Mutating a nanobody against lumazine synthase

The target is 6,7-dimethyl-8-ribityllumazine synthase from Pseudomonadota: MKENERFVPWGRAPVIALGDVSVAKGEITMTPTRYAFVKANWHSEIVSRALDGFCELIPQAQVDVFNVPGAFEMPLLARDLAASGRYGAVACAALVVDGGIYRHDFVAQSVVDGLMRAGMDTGVPVLSVSLTPHHFQETEHHMAIYRDHFVTKGREAAQAALMIGKTRAALAA

The starting nanobody, numbered sequentially along its chain, is: QLQLVESGGGLVQAGGSMRLSCAASRNISLMAVGWHRQAPGKQRELVAKILARYIDYADSVKGRFTISRDNTKNTVYLQMNSLKVEDTAVYYCAAFFAITGAEYWGQGTQVTVSS

Computed backbone of the complex, before any changes:
């Protein structure tokens, strides 16, 4: 008997199918791997292109999207999402530029360090799609370049998620 | 295949203690592992979960129950102290490997707390 959706082991996401397959000693189910995609709302017209690129390789139905105001808010959410045990990887996208209240290189380094820590502390891949352009200005030329660039980086993040997922699945075998 | 086998259940007096074990047939160190319980006439509920160093408990058991893991034995434990009659339930071990989407359940072990 297929007994998926009996209940959620982590009491989360209403779409996760749990408790399904009848086996001799217990139930086993297989659901498509889920991914979390965290994106900053600052410069969302560019940052959202990373999600487009990510979904070129990982079906959108397998992706939960989370919005945060800016890059500083990403590491804590990434840690919480990873620690939930629900996701095979967490991808985080932001554009960090000069002209804000903070120096952009300080913000970018702090965010990358926080994302790295979230991955190391949880054992769940946390992937950064964050950019610190040296020459970003809000001209149409720069906007067009970074819109295309973020698509490429999003695809590369999905490739990384798939590759590291395969390696880590092999380690659990 | 991963098999999960619960043990340690039985009858215990209120105020007593009991330790449940969940033995896995292979390495589960990369998986999220949890204990759920289902009391008569109630829905199954998460009691405790562990992933790496991160542990969560249901509010109803905080301070009384402790989940722990021994990766050298592929075993997860639930230490239950200060047991109450309302802790009476079938307790299930579950493991979830988010990377593959695989979800594994044990057969359950009965815990009965008498007044």
């Amino acid at each position: 008997m297929k007994e998926n959706e009996r209940f959620v082991p982590w009491g989360r996401a209403p779409v996760i199918a749990l408790g399904d397959v009848s086996v001799a000693k217990g139930e086993i189910t297989m659901t498509p791997t889920r991914y979390a995609f965290v994106k900053a709302n600052w410069h969302s017209e560019i940052v959202s292109r990373a999600l487009d690129g990510f979904c070129e390789l990982i079906p959108q139905a397998q992706v939960d999207v989370f919005n945060v105001p800016g890059a500083f808010e990403m590491p804590l959410l990434a840690r919480d999402l990873a620690a939930s045990g629900r996701y095979g990887a967490v991808a985080c996208a932001a554009l960090v530029v000069d002209g804000g209240i903070y120096r952009h290189d300080f913000v970018a380094q702090s965010v990358v360090d926080g994302l790295m820590r979230a991955g190391m502390d949880t054992g769940v891949p946390v992937l950064s799609v964050s950019l610190t352009p040296h020459h970003f200005q809000e001209t149409e030329h720069h906007m067009a370049i970074y819109r295309d660039h973020f698509v490429t980086k999003g695809r590369e993040a999905a490739q990384a998620a798939l590759m590291i997922g395969k390696t880590r699945a092999a380690l659990a075998a | 295949q991963l098999q999960l086998v619960e043990s340690g259940g039985g009858l215990v007096q209120a105020g007593g203690s009991m330790r449940l074990s969940c033995a896995a047939s292979r390495n589960i160190s990369l998986m999220a592992v949890g204990w759920h319980r289902q009391a008569p006439g109630k829905q199954r509920e998460l009691v405790a979960k562990i992933l790496a160093r991160y542990i969560d408990y249901a509010d109803s058991v905080k301070g009384r129950f402790t989940i722990s893991r021994d990766n050298t034995k592929n075993t997860v434990y639930l230490q239950m102290n200060s047991l109450k009659v309302e802790d009476t339930a079938v307790y299930y071990c579950a493991a979830f490997f988010a990377i593959t989407g695989a979800e594994y359940w044990g057969q359950g072990t009965q815990v009965t707390v008498s007044s």

Every structure and outcome here is a computed prediction, with nothing measured in the lab.

What happens with Lys49Arg, which replaces a lysine in the binder's CDR2 that rests against the target's Trp10?

Result: The calculation strongly disfavors it, and the starting design remains the running best. The variant has no reliably predicted position on the target. Both side chains are positive, so arginine's broader tip may be the problem.

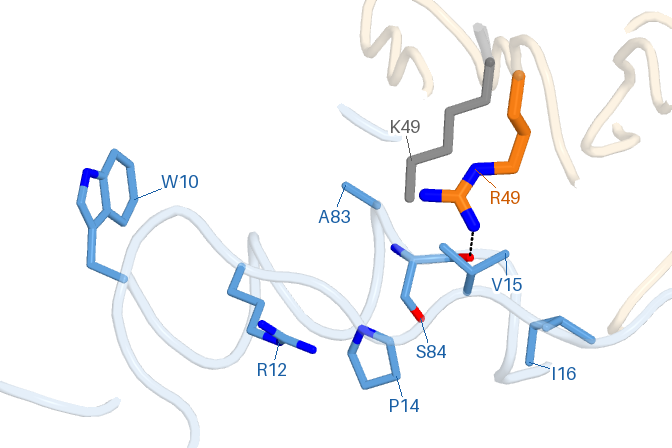
Lys49Arg near target Trp10, Arg12 and Ser84, with the old side chain in gray, the new one in orange and target residues in blue. These views use one predicted model apiece and draw its polar contacts as dashes; the text goes by what most predictions agree on, which may be fewer bonds.

In CDR3, Ile99 lies against target Gly88, Gly165 and Arg168, while its backbone hydrogen-bonds to target Thr33. How does Ile99Glu fare?

Result: Predicted affinity falls sharply, and no dependable complex emerges. An acid might seem a natural partner for Arg168, but partly burying its charge could cost more than the pairing returns.

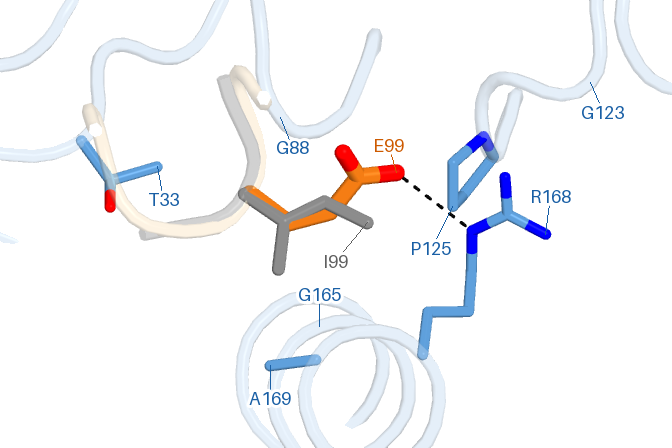
Ile99Glu among target Thr33, Gly88, Gly165 and Arg168.

What about Ala32Thr, Leu51Lys and Gly101Tyr together? Ala32 in CDR1 touches target Trp10, Leu51 in CDR2 meets target Ala83, and Gly101 in CDR3 hydrogen-bonds through its backbone to target Thr31.

Result: The variant underperforms badly in silico and cannot be placed with confidence. Crowding at 32 or 101, or a charge at a nonpolar contact, could be responsible.

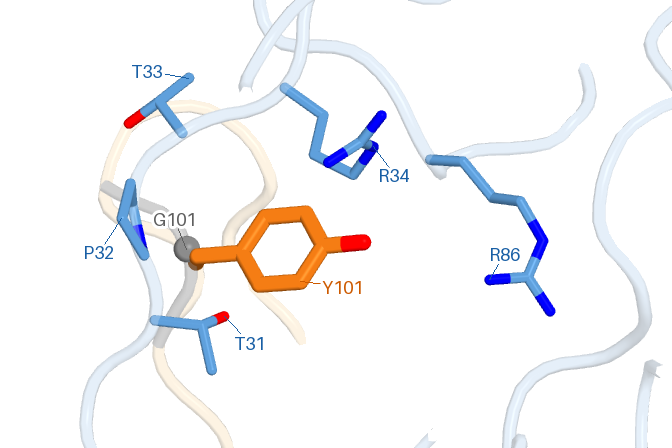
Gly101Tyr near target Thr31, Pro32 and Thr33.

Arg53 in CDR2 lies along target Asp121 and forms a salt bridge with it. What does Arg53Tyr do?

Result: The modelled interaction gets weaker. Tyrosine only grazes Asp121, and losing the charge pair is the likely cost.

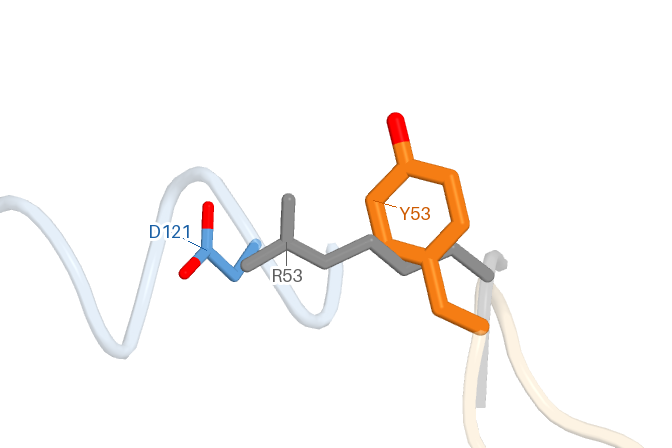
Arg53Tyr beside target Asp121.

How does Ile99Ser fare, putting a small hydroxyl group where isoleucine meets target Gly88, Gly165 and Arg168?

Result: Predicted affinity rises, and this variant becomes the running best. Ser99 keeps the backbone bond to target Thr33 and trades the isoleucine's packing for a hydrogen bond to Arg168. The site seems to suit a compact polar group without a charge.

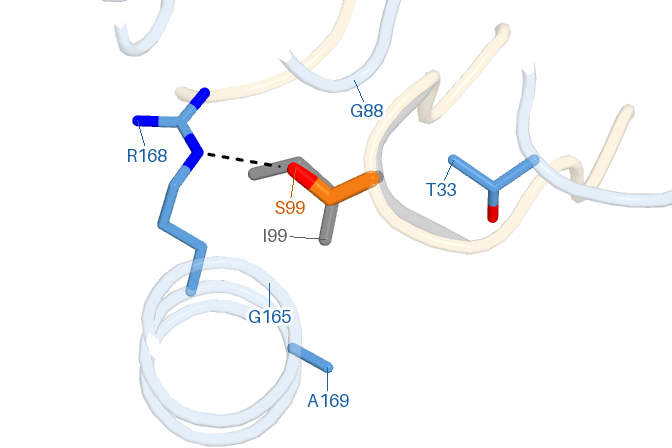
Ile99Ser with target Thr33, Gly165 and Arg168.

With Ser99 in place, what comes of adding Ala32Ser, Ala52Ser and Thr100Val? In the running best, Ala32 just brushes target Trp10, Ala52 in CDR2 contacts target Thr122, and Thr100 in CDR3 rests on target Ala169.

Result: The trio is favored by the calculation, and all three mutations join the running best. Ser32 settles against Trp10, while Ser52 keeps the Thr122 contact and hydrogen-bonds to the backbone of target Asp121. Val100 only skims target Met30, Thr31, Thr33 and Ala169. Elsewhere, binder Leu46 gains contact with target Gly11 and Arg12, and binder Lys49 hydrogen-bonds to the Trp10 backbone. The overall fit may be closer, though this variant alone cannot assign the credit.

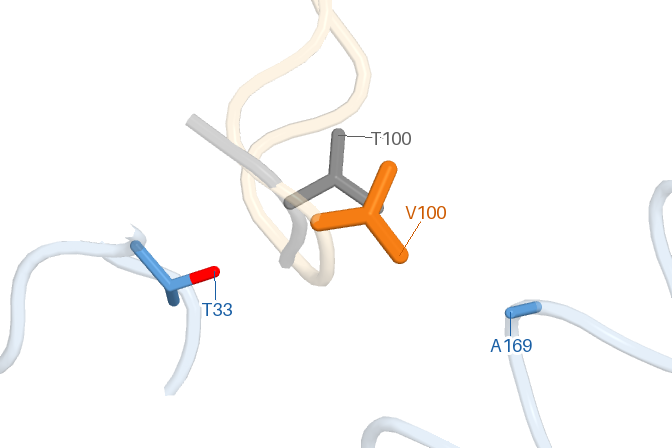
Thr100Val near target Thr33 and Ala169.

Ser32 now touches target Trp10, and Ser99 bonds to target Arg168. Glu103 in CDR3 hydrogen-bonds to Trp10 and pairs backbones with target Thr29. What follows from Ser32Val, Ser99Glu and Glu103Leu?

Result: The modelled interaction gets much weaker, even though Glu99 forms a salt bridge with Arg168. Val32 contacts target Gly85 instead of Trp10, Leu103 keeps only the backbone pairing, and the contacts just gained by binder Leu46 and Lys49 disappear. Losses around Trp10 may outweigh the new charge pair.

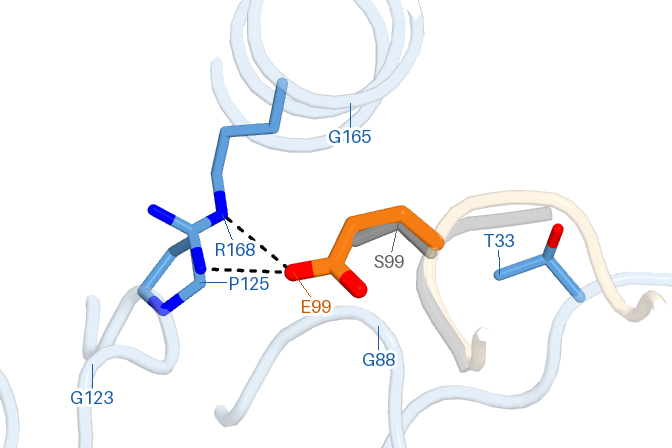
Ser99Glu among target Thr33, Gly165 and Arg168.

What if Ser99Val puts a small nonpolar side chain in place of the serine bonded to target Arg168?

Result: Predicted affinity drops steeply. Val99 keeps the backbone bond to target Thr33 and touches target Gly165, but cannot bond to Arg168 through its side chain. Binder Leu30 also loses Arg168, and binder Leu46 loses target Gly11 and Arg12. Serine's hydroxyl probably matters as well as its size.

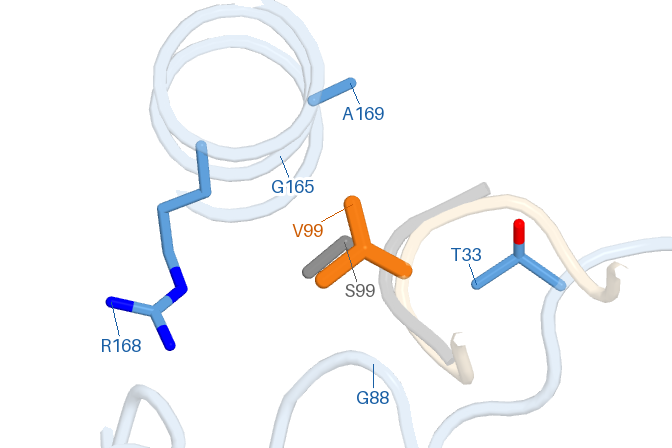
Ser99Val with target Thr33, Gly165 and Arg168.

Gly101 holds its backbone close enough to hydrogen-bond with target Thr31. What is the effect of Gly101Leu alone?

Result: It is heavily disfavored by the calculation, which finds no convincing arrangement for the pair. Such a close backbone approach probably leaves little room for a side chain.

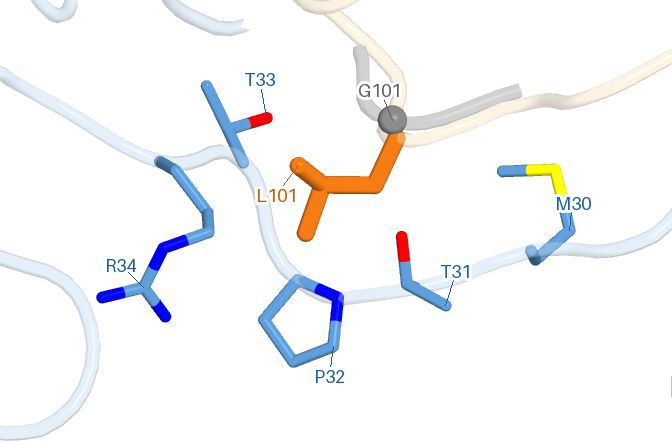
Gly101Leu, overlaid on the running best's pose, near target Met30, Thr31 and Pro32.

Val100 makes only glancing contact with target Met30, Thr31, Thr33 and Ala169. How does Val100His compare?

Result: Histidine underperforms by a wide margin in silico, leaving the binder's placement uncertain. Light contact need not mean spare room, and the larger, more polar ring may fit poorly.

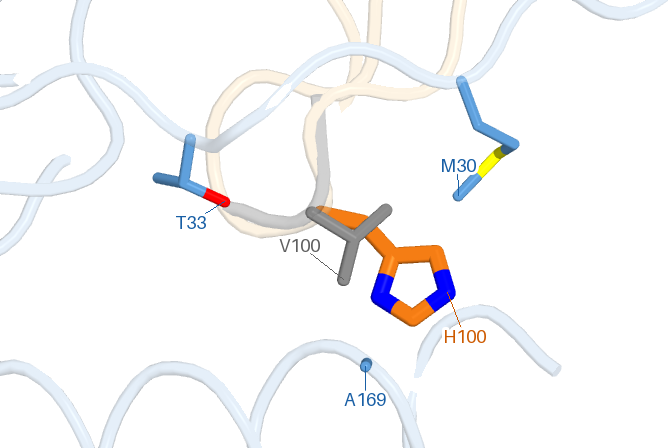
Val100His near target Met30, Thr33 and Ala169.

What do Asn27Trp, Tyr54Glu and Phe96Glu do together? Asn27 in CDR1 brushes target Leu171 and Ala172. Tyr54 in CDR2 lies across the target's helical residues Arg79, Ala83, Asp121 and Thr122, and Phe96 in CDR3 meets target Trp10, Gly85 and Arg86.

Result: There is a large fall in predicted affinity, with no trustworthy model of the complex. Swapping two well-packed rings for acids is a plausible cause, although the tryptophan may contribute.

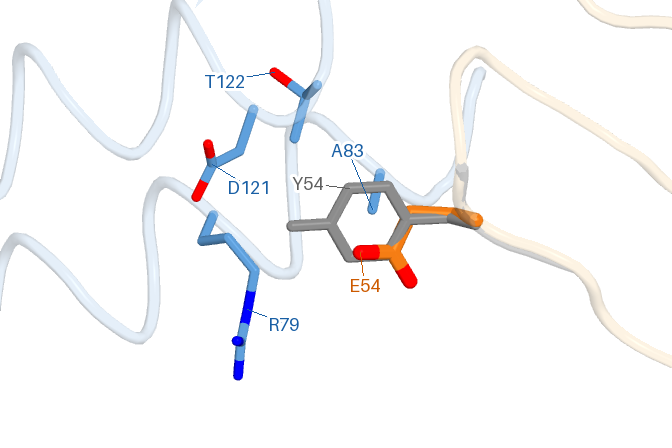
Tyr54Glu, overlaid on the running best's pose, with target Arg79, Ala83, Asp121 and Thr122.

Ser52 hydrogen-bonds to the backbone of target Asp121, Arg53 pairs with that residue's charge, and Ser99 bonds to target Arg168. How do Ser52Ala, Arg53Lys and Ser99Asp fare as a set?

Result: The modelled interaction weakens greatly. Asp99 makes a salt bridge with Arg168, but Ala52 and Lys53 keep only their packing. Binder Ser32 loses target Trp10, and binder Leu46 and Asp56 lose target Arg12. Again, a salt bridge at 99 apparently fails to offset losses elsewhere.

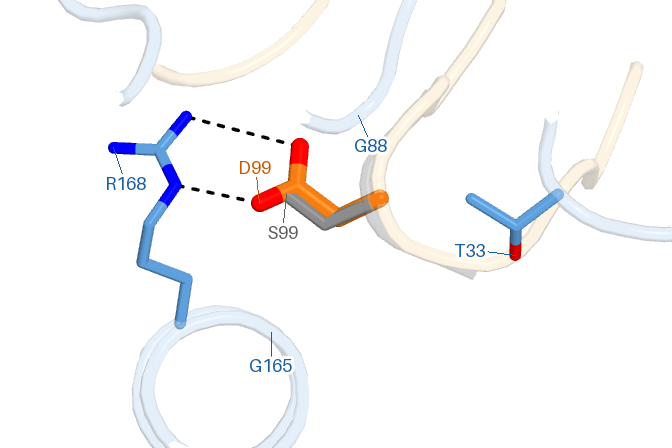
Ser99Asp among target Thr33, Gly88, Gly165 and Arg168.

What does Gly101Trp do, adding an aromatic side chain where the binder's backbone pairs with target Thr31?

Result: The variant falls far short of the running best in silico and has no reliable docked position. As with leucine, this suggests a need for glycine's small size or backbone flexibility.

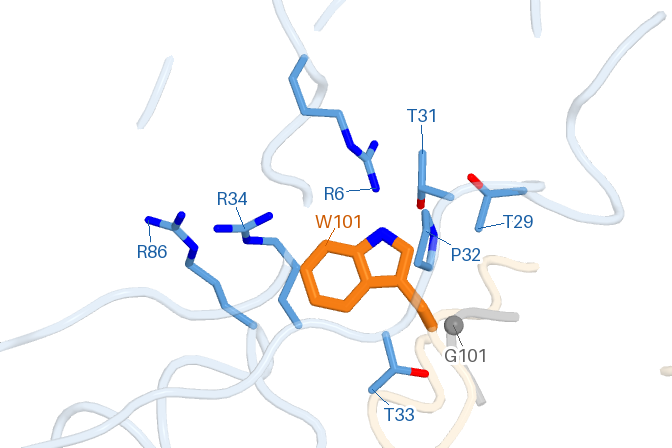
Gly101Trp near target Thr29, Thr31 and Thr33.

Leu51 sits against Ala83 on a target helix. What happens with Leu51Trp?

Result: The calculation strongly disfavors the mutation and leaves the complex unresolved. Both residues are hydrophobic, so tryptophan's bulk or shape is the likelier obstacle.

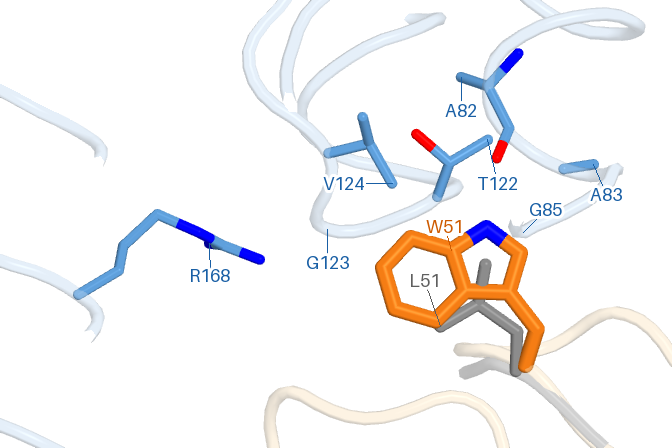
Leu51Trp, overlaid on the running best's pose, near target Ala82, Ala83 and Val124.

Leu30 in CDR1 contacts target Arg168, Ser52 engages target Asp121 and Thr122, and Ala98 in CDR3 touches target Tyr87. What about Leu30Glu, Ser52Tyr and Ala98Trp?

Result: Predicted affinity falls a long way, and no clear binding mode appears. Large rings at two small positions may crowd the interface, but their effects cannot be separated from that of the new charge.

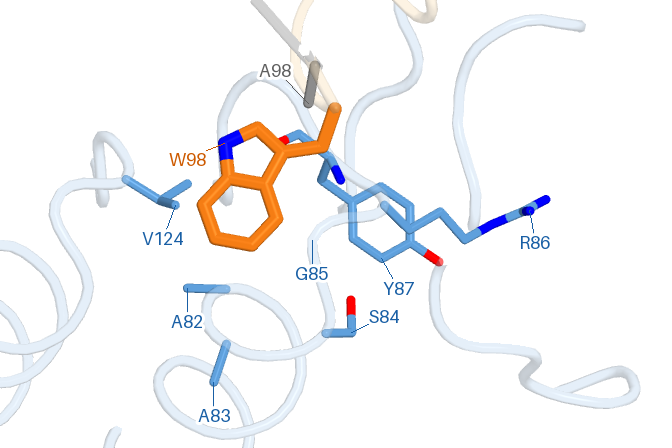
Ala98Trp, overlaid on the running best's pose, near target Gly85, Arg86 and Tyr87.

Met31 in CDR1 has only a faint contact with target Ala172. Does Met31Ile change anything?

Result: It underperforms severely in silico, with no dependable placement on the target. The methionine's slight contact does not explain so large an effect.

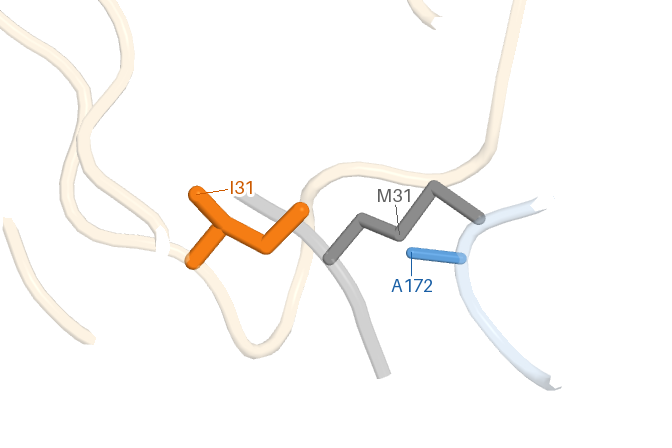
Met31Ile beside target Ala172.

What happens when Val100Thr restores the original residue, replacing the valine that skims target Thr33, Ala169 and their neighbors?

Result: The modelled interaction gets weaker, so Val100 stays. Thr100 rests on Ala169 again, but binder Leu46 and Asp56 lose target Arg12, and binder Lys49 loses its bond to the backbone of target Trp10. This reversal isolates a contribution from valine, perhaps through how it seats the rest of the nanobody.

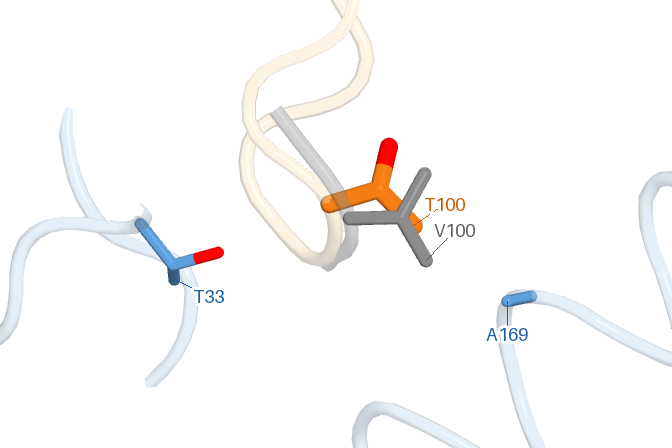
Val100Thr near target Thr33 and Ala169.

Arg26 in CDR1 grazes target Ala172 and Ala173, Tyr54 spans target Arg79, Ala83, Asp121 and Thr122, and the backbone of Tyr57 in CDR2 hydrogen-bonds to target Arg12. How do Arg26Met, Tyr54Leu and Tyr57His fare?

Result: The combination is strongly disfavored by the calculation. Met26 settles on Ala173 and binder Leu30 gains target Leu171, but Leu54 reaches only Ala83 and Thr122, and His57 makes no consistent contact. Binder Leu46 and Lys49 also lose their packing along the target's Trp10 to Arg12 loop. These losses probably outweigh the gains, though no single mutation can be blamed.

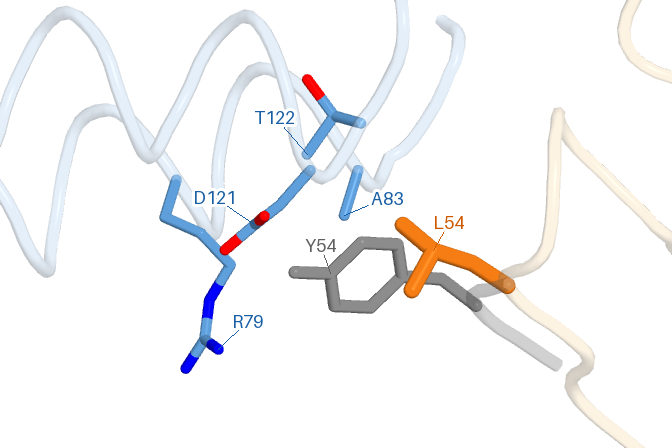
Tyr54Leu with target Arg79, Ala83, Asp121 and Thr122.

The overall best design carries Ala32Ser, Ala52Ser, Ile99Ser and Thr100Val. It far outperforms the starting nanobody in silico, and its interface is predicted with confidence.

Its sequence is: QLQLVESGGGLVQAGGSMRLSCAASRNISLMSVGWHRQAPGKQRELVAKILSRYIDYADSVKGRFTISRDNTKNTVYLQMNSLKVEDTAVYYCAAFFASVGAEYWGQGTQVTVSS

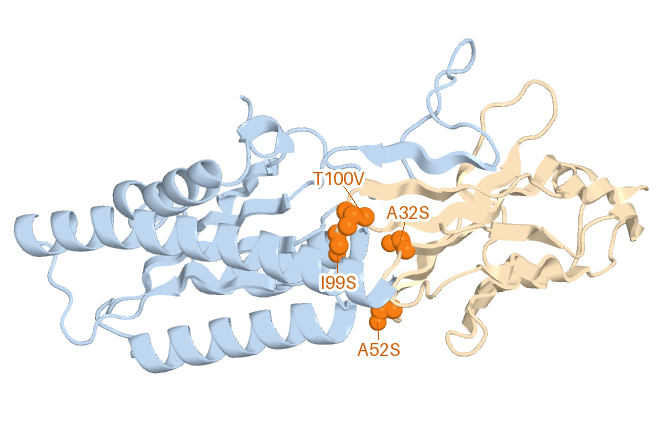
The final complex, with the target in pale blue, the binder in pale orange and the mutated side chains as orange spheres.

What does this target want from a binder? The predictions favor a CDR3 that runs closely along the target's strand, with Gly101 and Glu103 pairing backbones with target Thr31 and Thr29. They prefer glycine at binder position 101, valine over threonine or histidine at 100, and a small, neutral hydroxyl at 99 to meet target Arg168.

Against the target's helices, the favored design has leucine at 51, serine at 52, an arginine at 53 to pair with target Asp121, and a broad aromatic ring at 54. It surrounds target Trp10 with Ser32, Lys49, Phe96 and Glu103, and holds target Arg12 with Leu46, Asp56 and Tyr57. Single mutations support the choices at 49, 51 and 53, while the others in these two patches rest on modelled contacts or combined mutations.

The predictions argue against acidic or nonpolar side chains at 99, added bulk at 51, 100 or 101, and changes that loosen contact with the target's Trp10 to Arg12 loop. They also favor leaving the binder's Met31 and Lys49 alone, since even conservative replacements sharply lower predicted affinity.